The target is a DGPF domain superfamily protein from Alcanivoracaceae.

Target sequence: MKYLCLIYVNEDALERLPADERRALRDSARALRQQLRQHQRLHASGMVASTLTATTLRYRNERRQIEPGPATEGPVQLAGWLVLEAAHLDEALALAAHLPACRLGAVEVRPVTTAEETP

Starting binder sequence: GRLRRLIRALIEIHAKIAKAEQAVDENGSEAEERELDRLIEQADELKREIREEKRRQRREEEQQ

Modelled complex:
Amino acid sequence: MKYLCLIYVNEDALERLPADERRALRDSARALRQQLRQHQRLHASGMVASTLTATTLRYRNERRQIEPGPATEGPVQLAGWLVLEAAHLDEALALAAHLPACRLGAVEVRPVTTAEETP
Amino acid sequence: GRLRRLIRALIEIHAKIAKAEQAVDENGSEAEERELDRLIEQADELKREIREEKRRQRREEEQQ
Repeated sequence: MKYLCLIYVNEDALERLPADERRALRDSARALRQQLRQHQRLHASGMVASTLTATTLRYRNERRQIEPGPATEGPVQLAGWLVLEAAHLDEALALAAHLPACRLGAVEVRPVTTAEETP
Repeated sequence: GRLRRLIRALIEIHAKIAKAEQAVDENGSEAEERELDRLIEQADELKREIREEKRRQRREEEQQ
């Protein structure tokens, strides 16, 4: 079963870390992805750029609204994603617990559904 | 405006970072690690400049 892991971080907190700590976090995340891929647990992954580059599109009252910035408020924002293979949620959470983002922000874990299950 | 140019530069740096990360994953040489670190430092500086420019524009608005 596929599980989407949404990686959220506090960009300000990450930027305040010393460079060697930031490098260690990158290396740790890279090692985890390599391990997951070797065991055929990683279907896909990606990173996204800073929220400073984000643009949010909405339709309200049949009018298009385009606003600079992320769709959600707050200091903890989307920074990346993984699609994991796991038998159930407990296994997906055990795998995701190794992500450094669990301490710097959050990792949101949700099962992936087909279009037939999503309206 | 200056804010738009800074954001465009940040987007370009992120594209370079993505390529540098791929190179580190494939080869892992010390030189490639240093290049990735350099690009990340440049992105961090651009983020600081963008935040400063946003504060400057906010101050100008408050004076009216």

All structures and outcomes described here are computed predictions, and none has been tested by experiment.

The first candidate carries H14F and is predicted to perform like its parent, the starting design. On the binder's first helix, H14 rests against target A49. Phenylalanine keeps that contact and extends it to target S50, but the wider nonpolar contact brings no clear benefit, and the parent is retained.

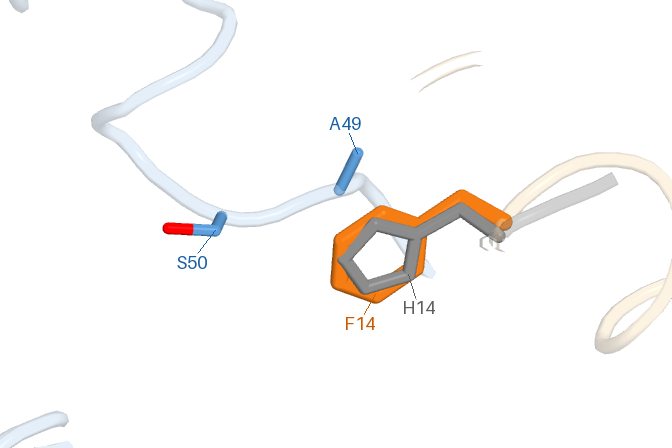
H14F beside target A49 and S50, with the old side chain in gray, the new one in orange and target residues in blue. Dashes in these pictures mark polar contacts in a single prediction; only those that persist from model to model count as bonds in the text.

On the binder's second helix, D37I weakens predicted binding. D37 forms salt bridges with target R23 and R26, which isoleucine cannot make. The candidate has no reliably modelled position on the target, so the likely cause is inferred from the parent: these arginines lose an acidic partner. D37 stays.

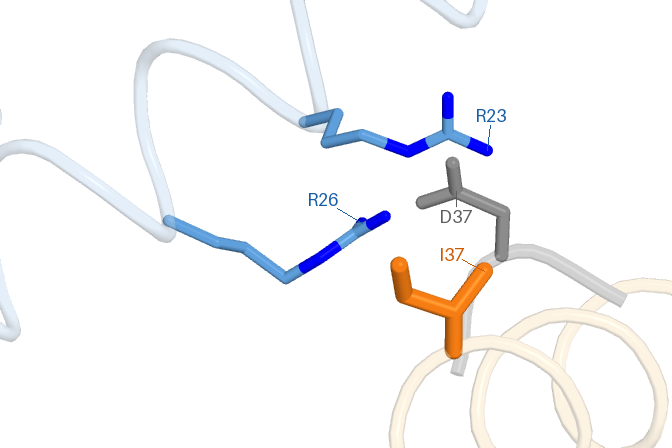
D37I, shown with target R23 and R26.

The next candidate modelled is H14M/K47R, and it appears to impair binding severely. In the parent, H14 touches target A49, while K47 pairs with target E15 and lies against S50 and L52. Arginine preserves the charge, but its broader tip may fit less well. The resulting complex is too uncertain to show this, and methionine could also be responsible. Both mutations are dropped.

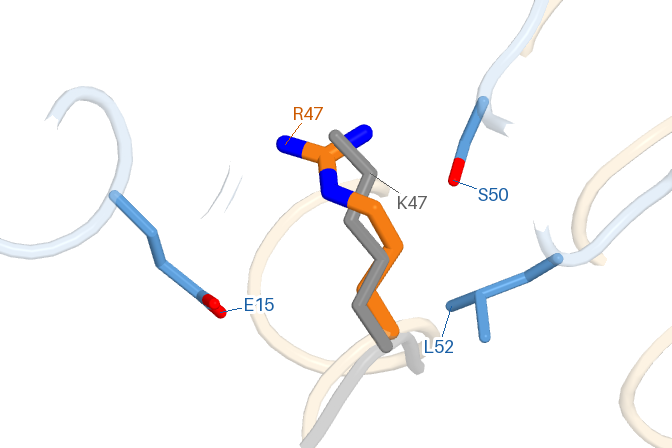
K47R, shown with target E15, S50 and L52.

With V24I/E33K, the binder is expected to do about as well as the parent. Valine and isoleucine at position 24 each only graze target R30. Binder E33 sits close to the like-charged target D27, and lysine removes that apparent repulsion without finding a lasting partner of its own. Neither mutation is carried forward.

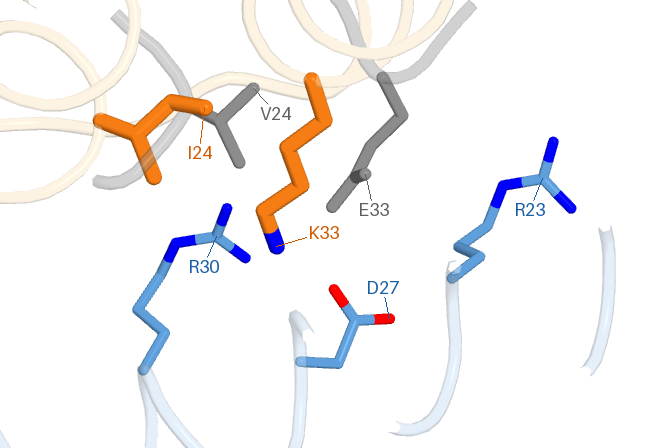
V24I/E33K, shown with target R23, D27 and R30.

A new charge on the binder's first helix, L10K, greatly weakens predicted binding. L10 leans on target T53 in the parent, whereas the lysine variant cannot be placed with confidence. A plausible reason is that this close contact suits a hydrocarbon side chain and would deprive a charged group of water. Leucine is kept.

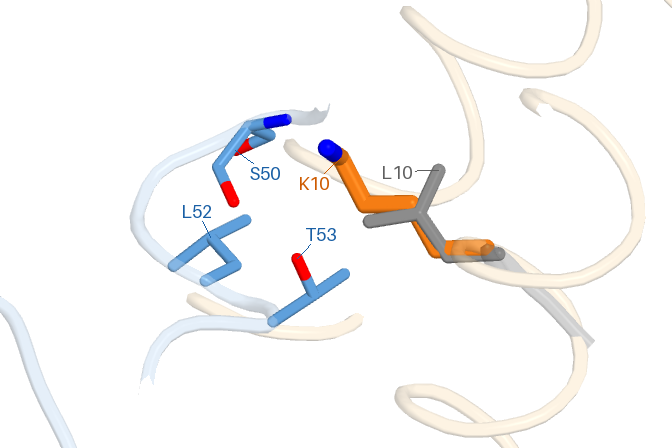
L10K laid onto the parent's pose, with target S50, L52 and T53.

Modelling I40Y suggests that it enhances binding. I40, on the binder's second helix, lies against target R26, and tyrosine keeps the same partner. An aromatic ring offers arginine a broad face for stacking or a cation–π interaction, which may account for the gain. Elsewhere, binder E21 acquires a salt bridge to target R30, and binder D37 settles against target R23. This candidate becomes the parent.

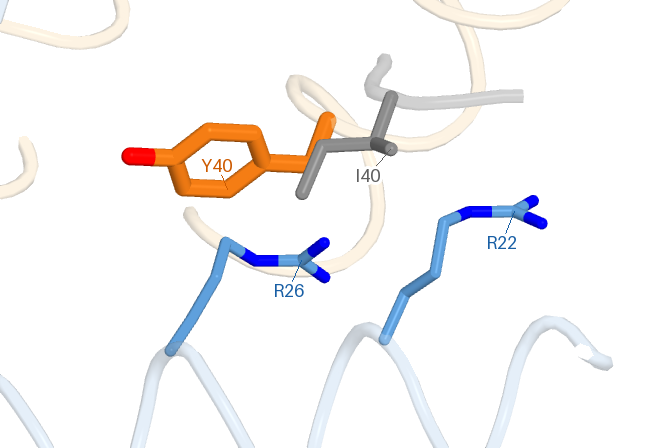
I40Y, shown with target R22 and R26.

The I50V/R51A candidate is predicted to underperform the new parent. Binder I50 and R51 both contact target L52, and R51 also forms salt bridges with target E11 and E15. Valine still reaches L52, but alanine makes no sustained contact. Binder K47 now pairs with E15, while binder D44 comes unfavorably close to that same acid. Losing the arginine is the likelier cause, although the mutations are not separated. Both are discarded.

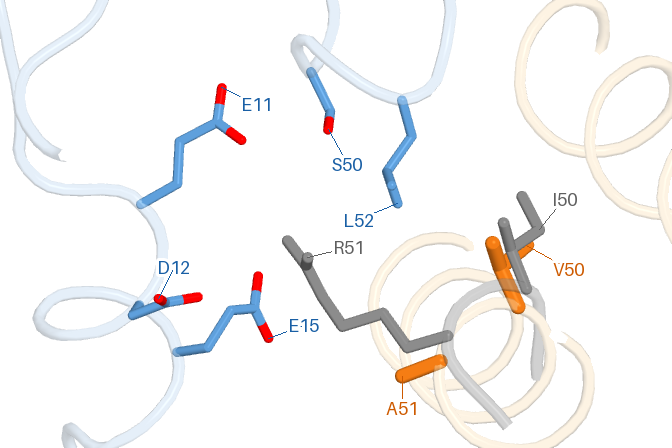
I50V/R51A, shown with target E11, D12, E15, S50 and L52.

A double mutation on the second helix, D37Y/K47H, sharply reduces predicted binding. Y37 touches target R23 and hydrogen-bonds to D27, but gives up the salt bridges to R23 and R26. H47 hydrogen-bonds to target S50 and no longer reaches L52. Binder D44 gains a bridge to target R26, yet binder E21 loses its bridges to target R30 and R33, and binder V24 parts from R30. The new hydrogen bonds seem a poor exchange for the lost ion pairs and packing, and the parent stands.

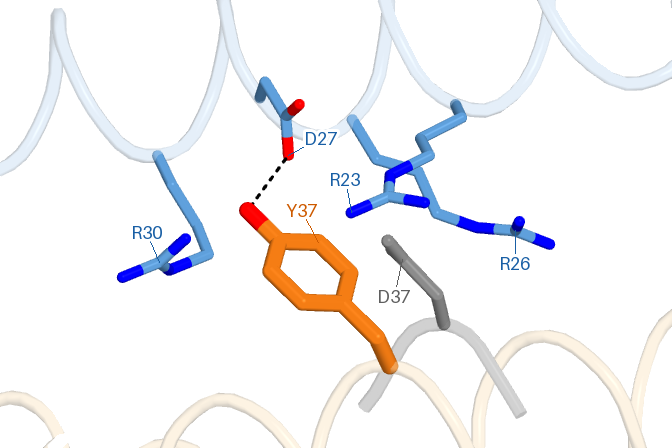
D37Y, shown with target R23, R26, D27 and R30.

H14F is modelled again, now on the parent containing Y40, and appears to leave binding essentially unaffected. As before, phenylalanine touches target A49 and S50 where histidine touches only A49. A like-charge approach between binder R48 and target R22 also disappears, to no evident advantage. The parent is unchanged.

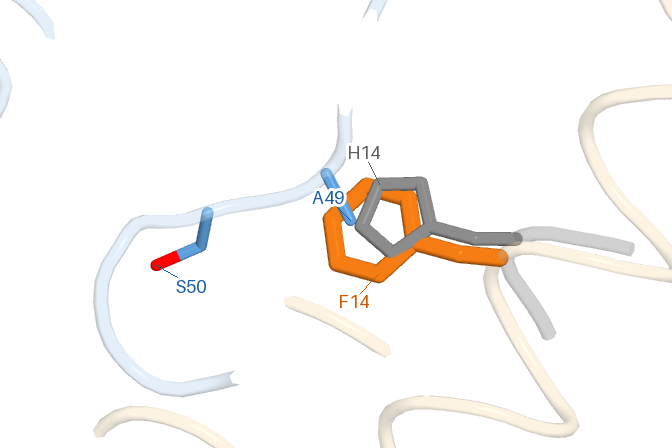
H14F, shown with target A49 and S50.

With E21K/K47R, the binder is predicted to fall far below the parent. E21 forms salt bridges with target R30 and R33, so lysine would put a positive charge beside these arginines. K47 lies along target S50 and L52. No dependable bound arrangement emerges for the candidate. Charge reversal is a natural explanation, but K47R also belongs to an earlier unfavorable pair, and the blame cannot be divided. Neither is kept.

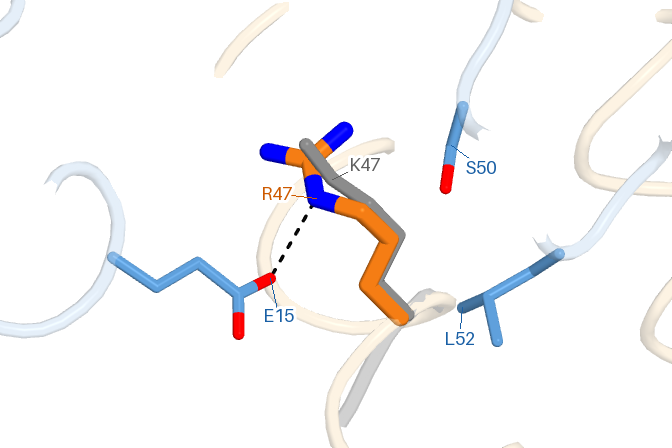
K47R, shown with target E15, S50 and L52.

An aromatic substitution on the first helix, I17Y, greatly weakens computed binding. I17 has no persistent contact with the target, and tyrosine merely brushes target R26. Other contacts shift: binder I7 meets target T53, and target R30 gains contacts with binder E21 and E33 while losing V24. Binder D37 also loses its salt bridge to target R23. The larger ring may disturb how the helices sit on the target, and isoleucine is retained.

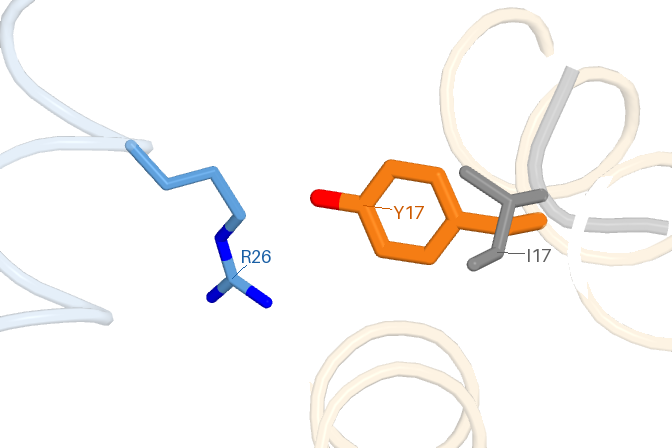
I17Y, shown with target R26.

The pair modelled next is H14F/L36A, and it appears to strengthen binding. Where H14 touches only target A49, F14 now spans M47, A49 and S50. Binder I17 also reaches M47, and binder D25 gains a salt bridge to target R33 and a contact with target R37. Binder position 36 only skims target R30, before and after. Since H14F alone is neutral on this parent, the gain seems to require L36A, either by itself or together with F14; a smaller side chain may let the binder seat differently. Both mutations pass into the parent.

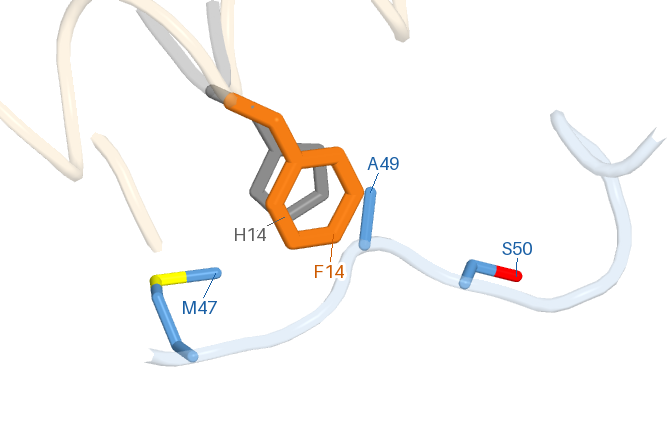
H14F, shown with target M47, A49 and S50.

The Y40E/R51M candidate is predicted to perform far worse than this parent. Glutamate still lies against target R26, but it lacks the aromatic face and forms no salt bridge despite its complementary charge. Methionine forfeits the bridges from R51 to target E11, D12 and E15, and scarcely reaches L52. Binder F14 also loses touch with target M47. Either mutation could be costly, and both are set aside.

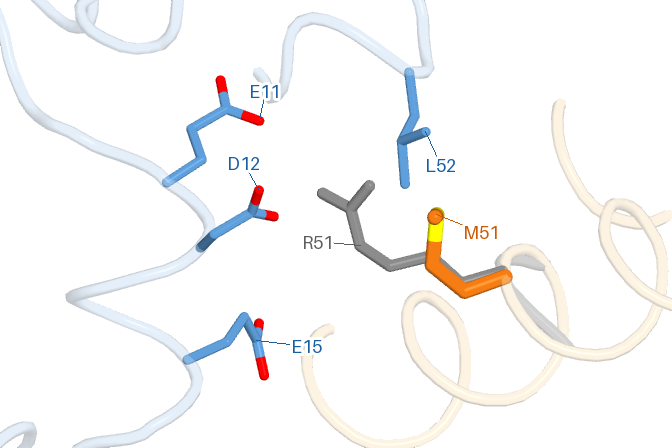
R51M, shown with target E11, D12, E15 and L52.

The charge-removing mutation K54Q leaves predicted binding much as it is. Lysine and glutamine each make only glancing contact with target L52, as befits a position at the edge of the interface. Binder F14 and I17 lose their contacts with target M47 without a clear penalty, a caution against giving those contacts too much weight. K54 remains.

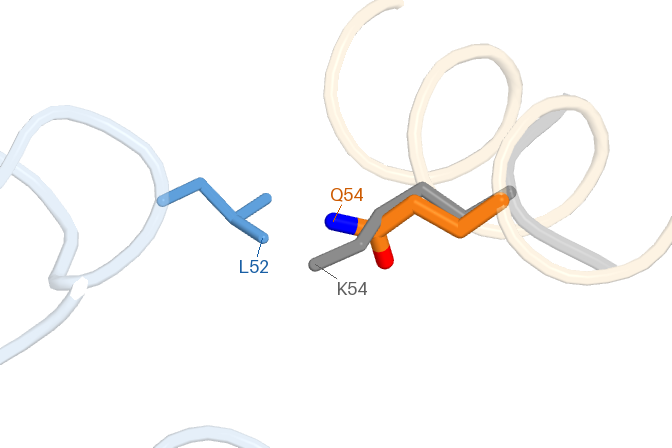
K54Q, shown with target L52.

When A15F is modelled, binding appears to improve. Neither alanine nor phenylalanine at this first-helix position holds a contact with the target, so direct interactions do not explain the result. The neighboring F14 exchanges target S50 for V48, binder E21 meets target M47, and binder K47 loses a salt bridge to target E15. The ring may act indirectly, by adjusting the binder's own packing. The candidate becomes the parent.

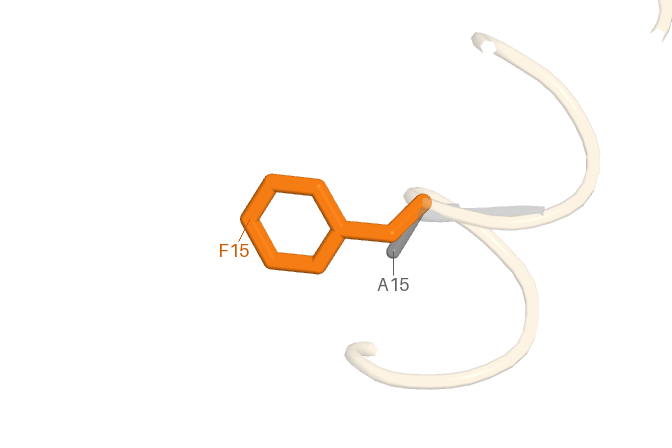
A15F, with no target residue close enough to be drawn.

With D44M, the binder is expected to perform on a par with the parent. D44, on the second helix, forms a salt bridge with target R22, which methionine replaces with packing against R22 and E15. Binder E41 takes up bridges to target R22 and R26, and binder Y40 reaches target M47. These gains may offset the lost ion pair. The mutation is not adopted.

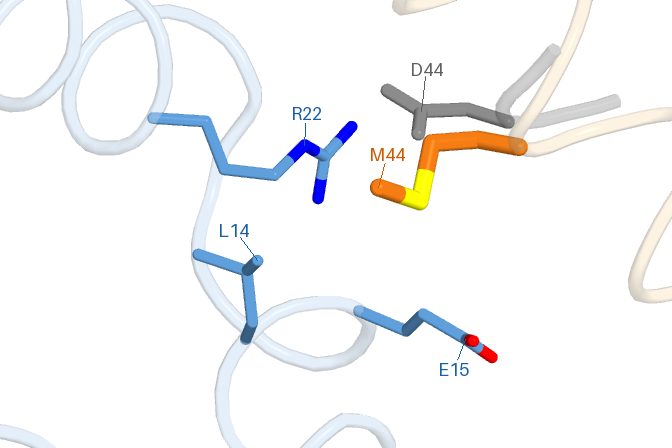
D44M, shown with target L14, E15 and R22.

Paired mutations on the first helix, E21V/V24R, greatly weaken predicted binding. In the parent, E21 bridges to target R30 and R33 and touches M47, while V24 rests against R30. The candidate's placement is uncertain, but removing an acid and adding a base beside the same arginines probably turns attraction into repulsion. The separate effects are unknown, and the parent is kept.

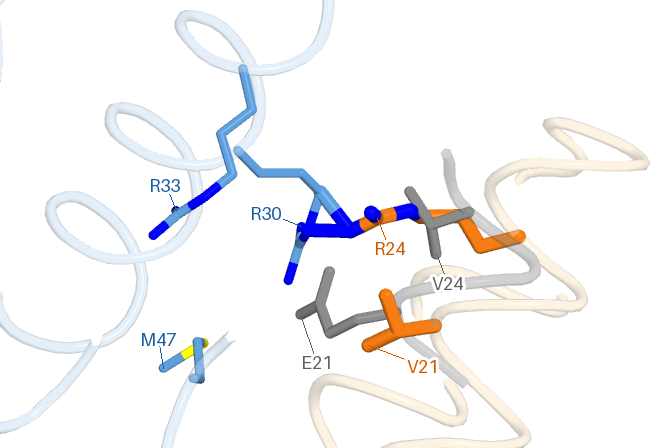
E21V/V24R, shown with target R30, R33 and M47.

The best design of the series carries H14F/A15F/L36A/I40Y and is predicted to bind far better than the starting design.

Final binder sequence: GRLRRLIRALIEIFFKIAKAEQAVDENGSEAEEREADRLYEQADELKREIREEKRRQRREEEQQ

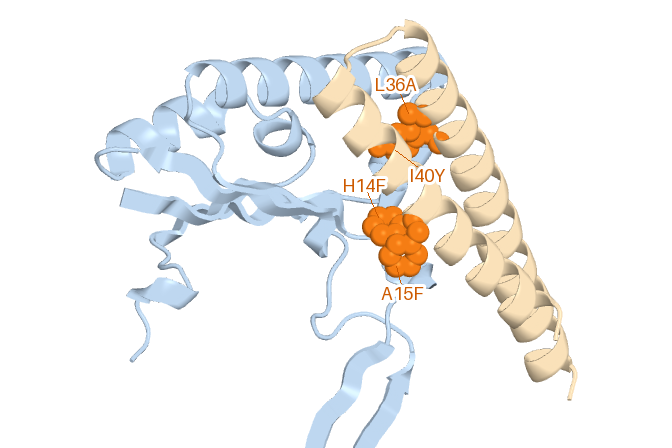
The whole final complex, with the target in pale blue, the binder in pale orange and the side chains that differ from the start as orange spheres.

The predictions favor a binder that meets the target's arginine-rich helical surface with acids and an aromatic ring. In the best design, binder E21 pairs with target R30 and R33, D25 with R33 and R37, D37 with R26 and R30, and D44 with R22. The case for an acid is clearest at binder position 37, rests on double mutations at 21, and is untested at 25; position 44 also accepts methionine. At binder position 40, facing target R26, tyrosine is preferred to isoleucine.

Along the target stretch from M47 to T53, the favored contacts are mostly nonpolar, supplied by binder L10, I11, F14, I17 and I50. Nearby, binder K47 and R51 lay their long side chains against target L52, and R51 complements the acidic target residues E11, D12 and E15. Every candidate that replaces K47 or R51 fares worse, though always with a second mutation present. Residues with little or no target contact matter too: the predictions favor binder F15, and A36 in company with F14.

The models disfavor a lysine at binder position 10, a tyrosine at 17, loss of the acid at 37, and combinations that make positions 21 and 24 more positive. They give little reward for simply adding a contact or relieving a like-charge approach, and favor designs that keep the acidic, basic and nonpolar contacts in place together.